Engineer: A tryptophan on a target helix marks this site on the DUF5615 domain-containing protein from Poribacteria bacterium.

The target sequence is MRVLLDENLDWRLARYFDDDCQVETVNRQRWKGKRNGELLELAAATFDVLVTMDKGFEYQQNISKYAIGVVIISTGKNRNNRLEHIQPAMLEVNQVIKDVQPGQVIRVNADVAKP

The starting minibinder is MDEFIEQIKQIFADALRGADLGEARRGLRRARRETPDAEAGLQDFGVQAIQIAKRLAKKYGRSQAAFDRDVDDFIEFMEPAIAEAERERRRRNQ

The predicted pose of the binder on its target:
């Protein structure tokens, strides 16, 4: 499974993806700064899932036309992207990645994540 | 098991270049000068190295505890260079 890790997530999260995930960054693809629709169009050609903290993907028009799933890691009250806060959510992220369908957006709330 | 060790050595050798800490520091300074987003480049390298190490640990049956120590050591090695690149980016953007 090919997973695109958005630039707003800590790079150290890569160690917490399951063994069957191949993780690559937006910067390695040279897609930094692309608008959400542009990013989905480019990513759908070679990736199965985008993992991001950008809630804007929930409002992307015609999301179902893109052949890529989106997993949004949300922090309910602030944009706490610290590794210690996000890391516990990775158990649920690894489960959700297996279930997300092309064109689907699934949210994982880091504020309440527990094993 | 020898193949796993050699590939991990190659990943770290490529990162260190020249085995001398002075040489590694000079290379990082050069990369920052030549790459406007050196912080992102170092993070991408870190992600790639972790993914390779994970696949090799699985292929050769390296224990989770041993893999976790390898990744802890690698992150500890990378963090000063990333922190320095972050400070340089912030200075350029003010």

How do they meet?

Analyst: All structures and outcomes here are computed predictions, not measurements. The binder's third and fourth helices surround target Trp11, while its acidic side chains pair with target Arg12, Arg15 and Lys32.

Engineer: With that binder as the baseline, what does Asp37Glu+Lys54Met do?

Analyst: Predicted binding is much weaker. In the baseline, loop residue Asp37 pairs with target Lys32, and Lys54, on the third helix, hydrogen-bonds to the backbone of target Ala14 and Phe17. Methionine cannot donate those bonds, and the candidate has no reliable placement.

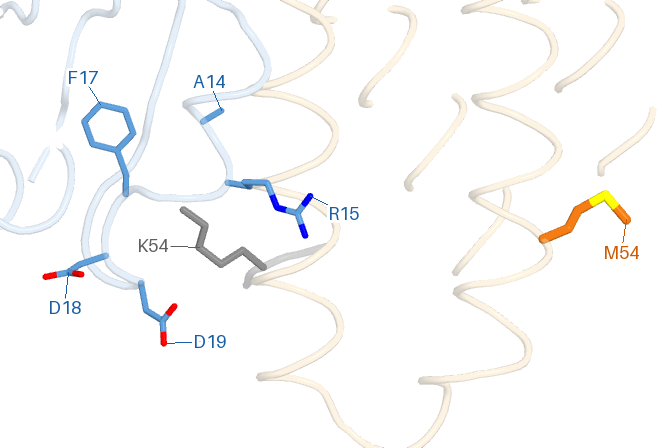
Lys54Met overlaid on the earlier pose, with the old side chain gray, the new one orange, and target residues including Ala14 and Phe17 blue. In every panel, a dashed line is a polar contact in that particular model; a bond that most other predictions lack is treated as absent in the text.

Engineer: And Lys54Met+Glu76Arg?

Analyst: Predicted affinity decreases sharply, again without a dependable pose. Binder Glu76, on the fourth helix, has no lasting target contact, so suspicion falls on the shared Lys54Met.

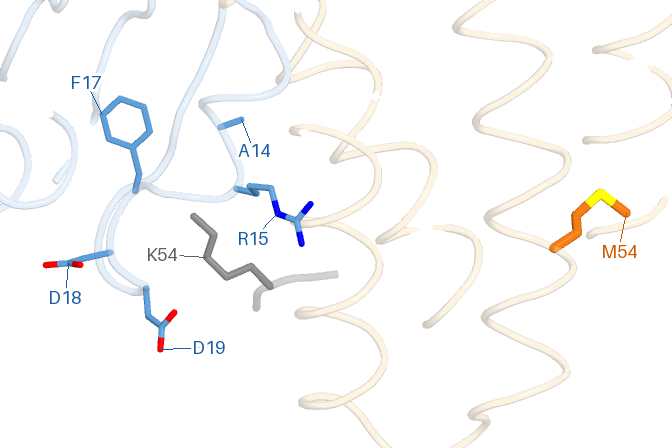
Lys54Met on the earlier pose, beside target Ala14, Phe17 and Asp19.

Engineer: What about Asp37Glu+Asp73Ser?

Analyst: The modelled interface deteriorates. Glu37 keeps the charge but loses the salt bridge to target Lys32, a possible cause. Binder position 73 makes no consistent contact either way.

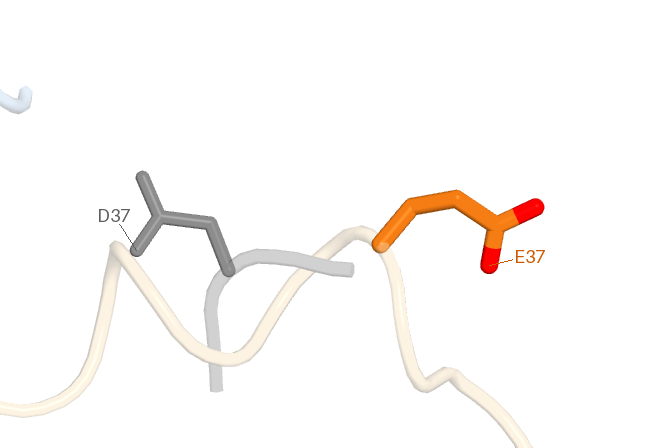
Asp37Glu, with the old binder laid onto the new pose and no target residue nearby.

Engineer: What happens with Lys9Val?

Analyst: It is predicted to boost binding and becomes the baseline. Neither residue at this first-helix position engages the target, so the effect is presumably indirect. Binder Glu34 gains a salt bridge to target Arg28, and binder Gln48 a hydrogen bond to the target's Val23 backbone, though binder Ile50 leaves target Ala14.

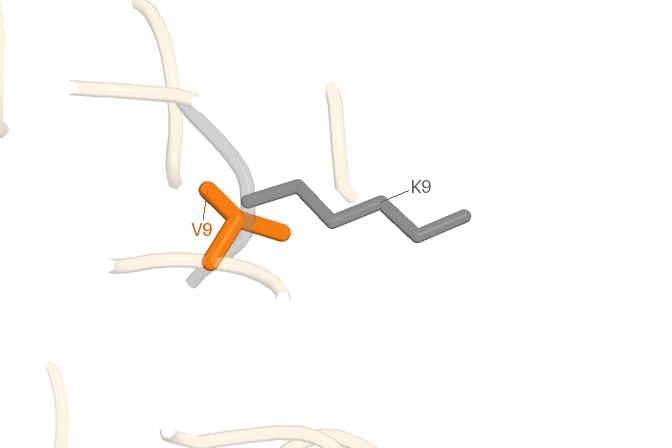
Lys9Val, with no target residue close enough to draw.

Engineer: How does Asp37Glu+Lys54Met fare on this baseline?

Analyst: Predicted binding is far weaker, with no trustworthy pose. Binder Asp37 already lacks a steady partner here, which again points toward losing Lys54 and its bond to the target's Phe17 backbone.

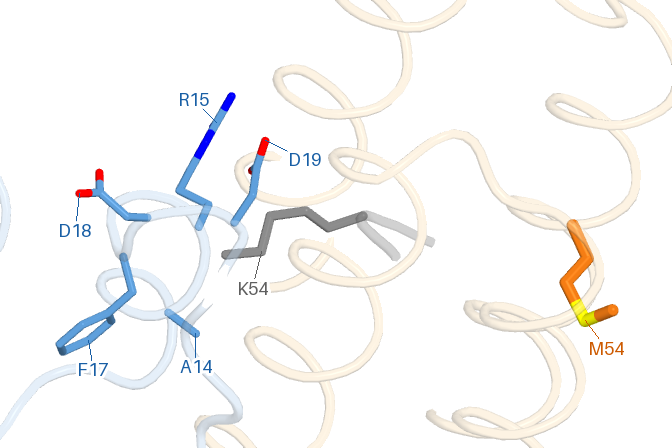
Lys54Met superimposed on the earlier pose, near target Phe17 and Asp19.

Engineer: And Val71Ala?

Analyst: Predicted affinity is essentially unchanged, and valine stays. It rests against target Arg15 from the fourth helix, whereas alanine only grazes it, suggesting that this packing contributes little.

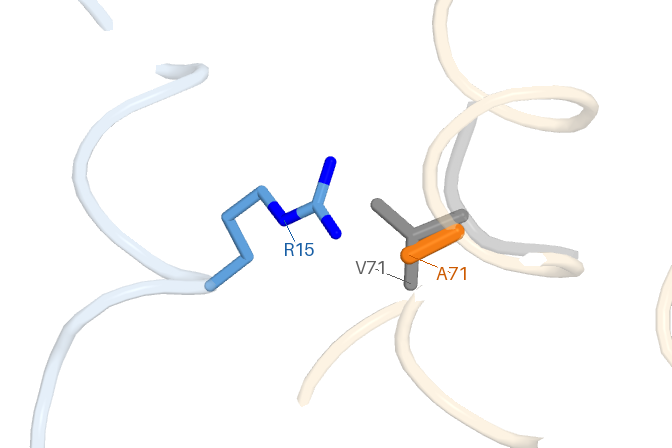
Val71Ala beside target Arg15.

Engineer: What does Glu34Asp+Gln51Ile do?

Analyst: The modelled interface improves, and both substitutions carry forward. The shorter Asp34, on the second helix, gives up the salt bridge to target Arg28. Ile51, on the third, loses glutamine's backbone hydrogen bond but still lies against target Val23, plausibly a better hydrophobic match. Binder Lys54 gains a bond to the target's Arg15 backbone, and binder Lys58 pairs with target Asp19.

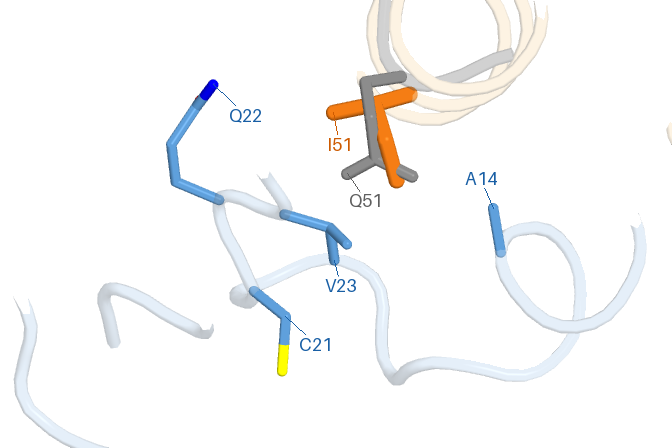
Gln51Ile among target Ala14, Cys21, Gln22 and Val23.

Engineer: What about Asp44Ser?

Analyst: Predicted affinity decreases. From the third helix, Asp44 hydrogen-bonds to target Thr25 and Asn27. Serine keeps the Thr25 bond but loses Asn27, probably because a short hydroxyl cannot span what a carboxylate does.

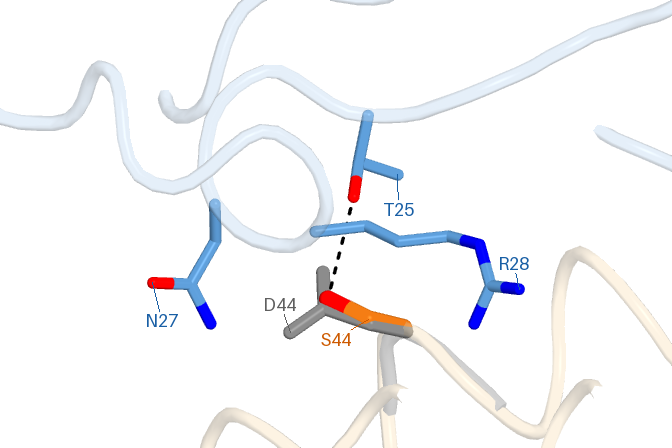
Asp44Ser with target Thr25, Asn27 and Arg28.

Engineer: And Ile51Arg+Arg55Glu+Phe67Tyr?

Analyst: The modelled interface deteriorates severely. Binder position 51 loses its packing against target Val23, position 55 its hydrogen bond to target Gln22, and position 67 its faint touch on target Arg15. Arginine may suit the nonpolar patch poorly, but the effects cannot be separated.

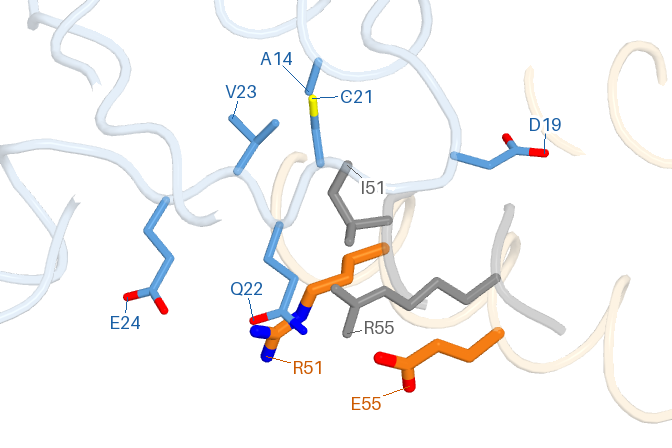
Ile51Arg+Arg55Glu near target Gln22, Val23 and Glu24.

Engineer: How about Lys54Arg+Val71Tyr?

Analyst: The pair is predicted to diminish binding greatly, leaving the pose uncertain. Arginine keeps the charge but may not fit where lysine meets the target backbone. Tyrosine could also crowd target Arg15.

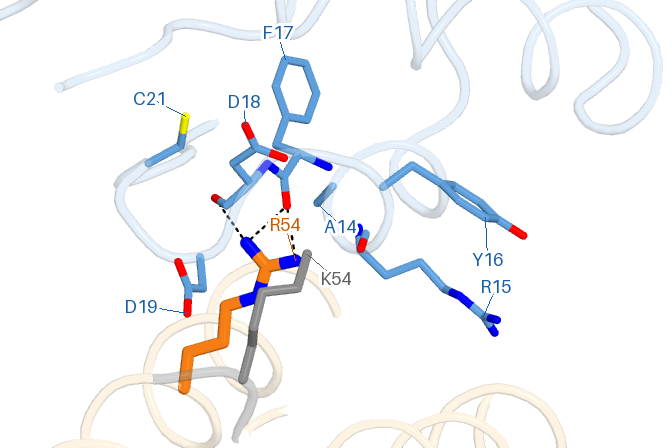
Lys54Arg beside target Arg15, Phe17 and Asp19.

Engineer: What comes of Asp44Met+Ile82Val?

Analyst: Predicted binding is much weaker. Methionine touches target Thr25 and Asn27 without hydrogen-bonding to them, and the smaller Val82, on the fourth helix, no longer reaches target Trp11. Either loss could matter.

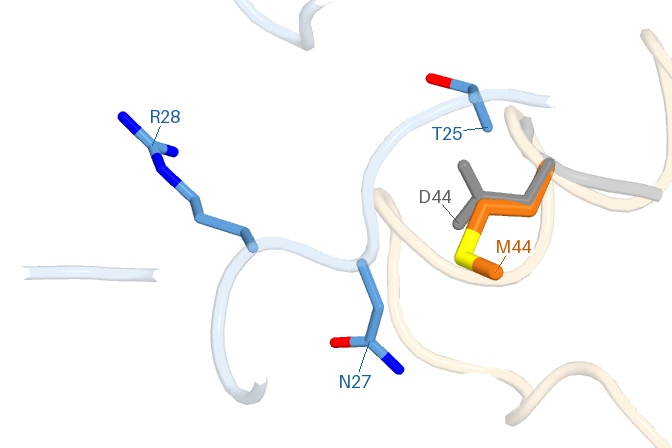
Asp44Met near target Thr25, Asn27 and Arg28.

Engineer: And Asp44Leu+Glu79Leu+Ile82Val?

Analyst: Predicted affinity decreases steeply, and no credible pose emerges. Leucines can reproduce neither binder Asp44's hydrogen bonds nor binder Glu79's salt bridge to target Arg12, while valine shortens a side chain that meets target Trp11.

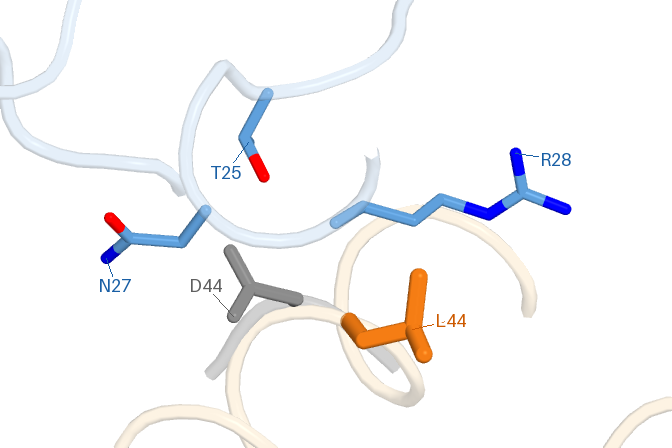
Asp44Leu beside target Thr25, Asn27 and Arg28.

Engineer: What about Pro36Arg+Ile51Val+Val71Trp?

Analyst: The modelled interface deteriorates greatly. Val51 and Trp71 still meet target Val23 and Arg15, respectively, but the binder loop loses Pro36's packing against target Arg30 and Thr35's bond to target Arg28. Removing the rigid proline may loosen that loop, though no candidate isolates it.

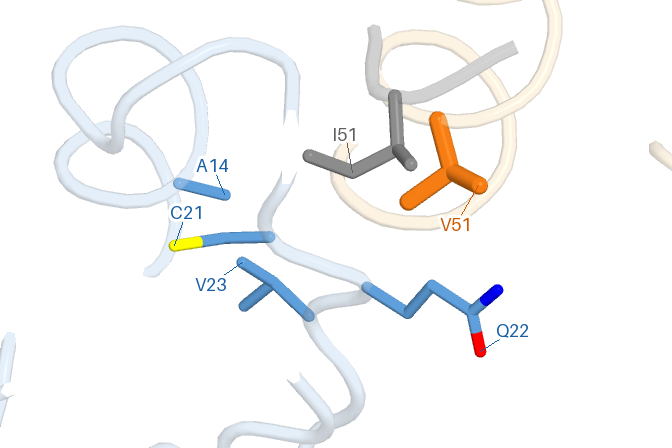
Ile51Val with target Ala14, Cys21, Gln22 and Val23.

Engineer: How does Asp44Thr fare?

Analyst: It is predicted to diminish binding. Threonine keeps the hydrogen bond to target Asn27 and drops the one to Thr25, the reverse of serine. Aspartate's advantage seems to lie in holding both.

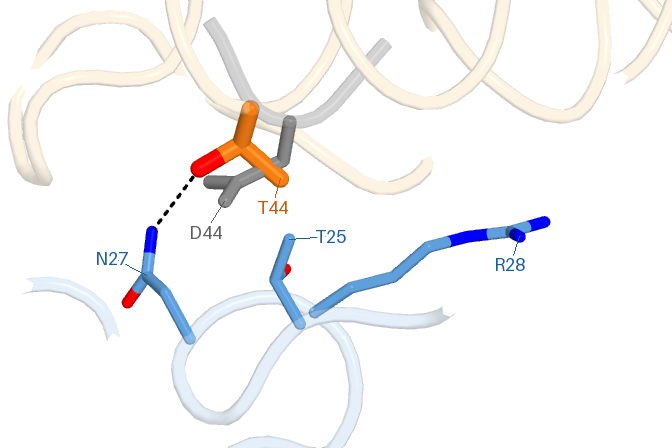
Asp44Thr alongside target Thr25, Asn27 and Arg28.

Engineer: And the reversal Ile51Gln?

Analyst: Predicted binding is weaker. Glutamine regains its bond to the target's Val23 backbone, while binder Lys54 loses its bond to target Arg15. This isolates isoleucine's benefit and suggests that nonpolar packing is worth more here than a hydrogen bond.

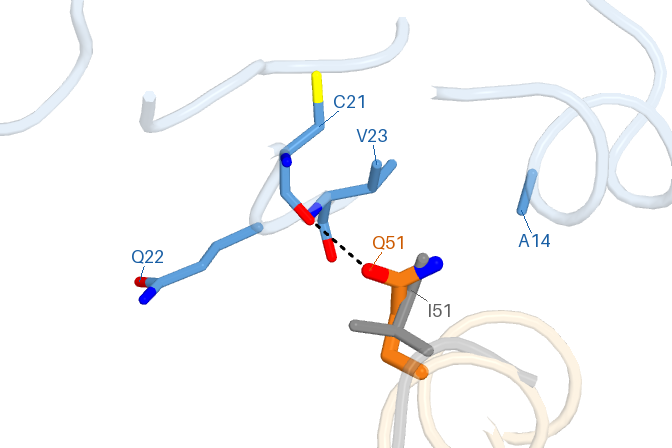
Ile51Gln near target Ala14 and Val23.

Engineer: What does Gly27Ala+Asp34Glu+Asp37Glu do?

Analyst: Predicted affinity increases, making this the baseline. Glu34 forms a backbone hydrogen bond with target Arg28, which Asp34 only brushes, and binder Glu39 and Ala40 settle against target Arg30 and Asn27. Binder Ala27 and Glu37 have no persistent target contact. Alanine may steady the second helix, but no single substitution can take the credit.

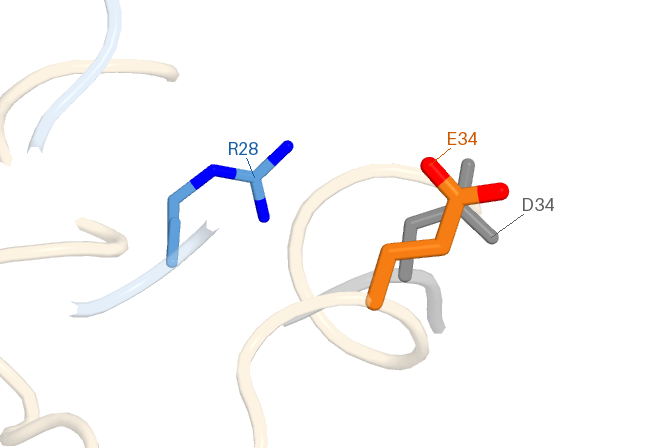
Asp34Glu beside target Arg28.

Engineer: And Glu34Asp+Val47Phe?

Analyst: Predicted binding is far weaker. On the third helix, Val47 nestles among target Trp11, Ala14, Val23 and Thr25. Phenylalanine loses Trp11 and reaches target Arg28 instead, perhaps being too large for the hollow. Binder positions 34 and 35 also let go of Arg28, so the cause may be shared.

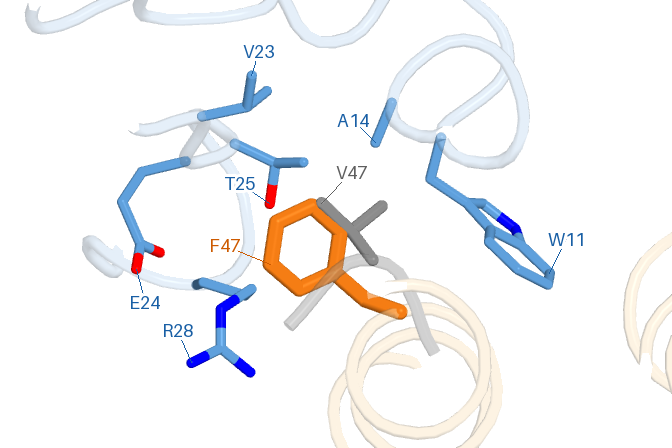
Val47Phe among target Trp11, Ala14, Val23, Thr25 and Arg28.

Engineer: What about Thr35Ser+Lys54Tyr?

Analyst: Predicted affinity decreases sharply, with no reliable placement. Serine lacks a methyl group that may help threonine sit against target Arg28, and tyrosine replaces the amine that bonds to the target backbone. Every candidate replacing Lys54 fares similarly, although each carries another substitution.

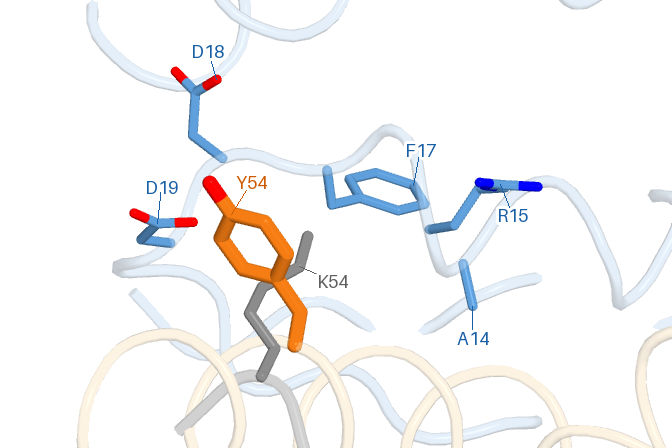
Lys54Tyr overlaid on the earlier pose, near target Arg15, Phe17 and Asp19.

Engineer: And Glu79Trp?

Analyst: It is predicted to diminish binding greatly, leaving no convincing pose. A bulky neutral ring replaces the fourth helix's acidic partner for target Arg12. The missing salt bridge, the added bulk or both could be responsible.

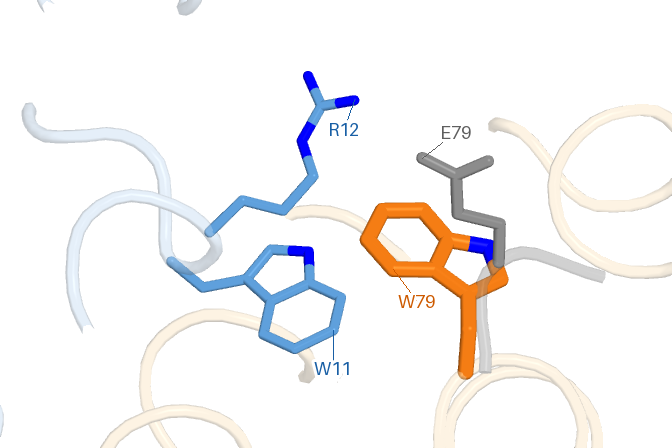
Glu79Trp on the earlier pose, beside target Trp11 and Arg12.

Engineer: Which design is best overall?

Analyst: The one carrying Lys9Val+Gly27Ala+Asp37Glu+Gln51Ile, with position 34 back at glutamate. Its predicted binding is far stronger than the starting design's, and its interface is modelled with confidence.

Its sequence is MDEFIEQIVQIFADALRGADLGEARRALRRARRETPEAEAGLQDFGVQAIIIAKRLAKKYGRSQAAFDRDVDDFIEFMEPAIAEAERERRRRNQ

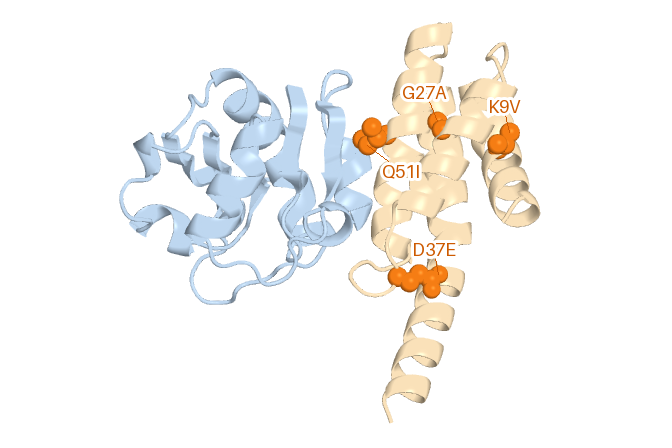
The whole final complex, with the target pale blue, the binder pale orange and side chains that differ from the start as orange spheres.

Engineer: What does this target want from a binder?

Analyst: The predictions favor a largely hydrophobic cradle for target Trp11, built from binder Gln43, Val47, Ile50, Phe74, Ile75, Met78 and Ile82, with Ile51 against target Val23. Around it they favor well-matched polar groups: binder Asp44 bridging target Thr25 and Asn27, Lys54 reaching the target backbone, Glu79 pairing with target Arg12, and binder Asp68 and Asp72 pairing with target Arg15. Binder Glu34, Thr35 and Pro36 hold the edge at target Arg28 and Arg30. The predictions argue against replacing Asp44 or Glu79, or putting glutamine at 51. On the less certain evidence of combined substitutions, they also discourage replacing Lys54, shortening Ile82, or placing large aromatic rings at 47 and 71.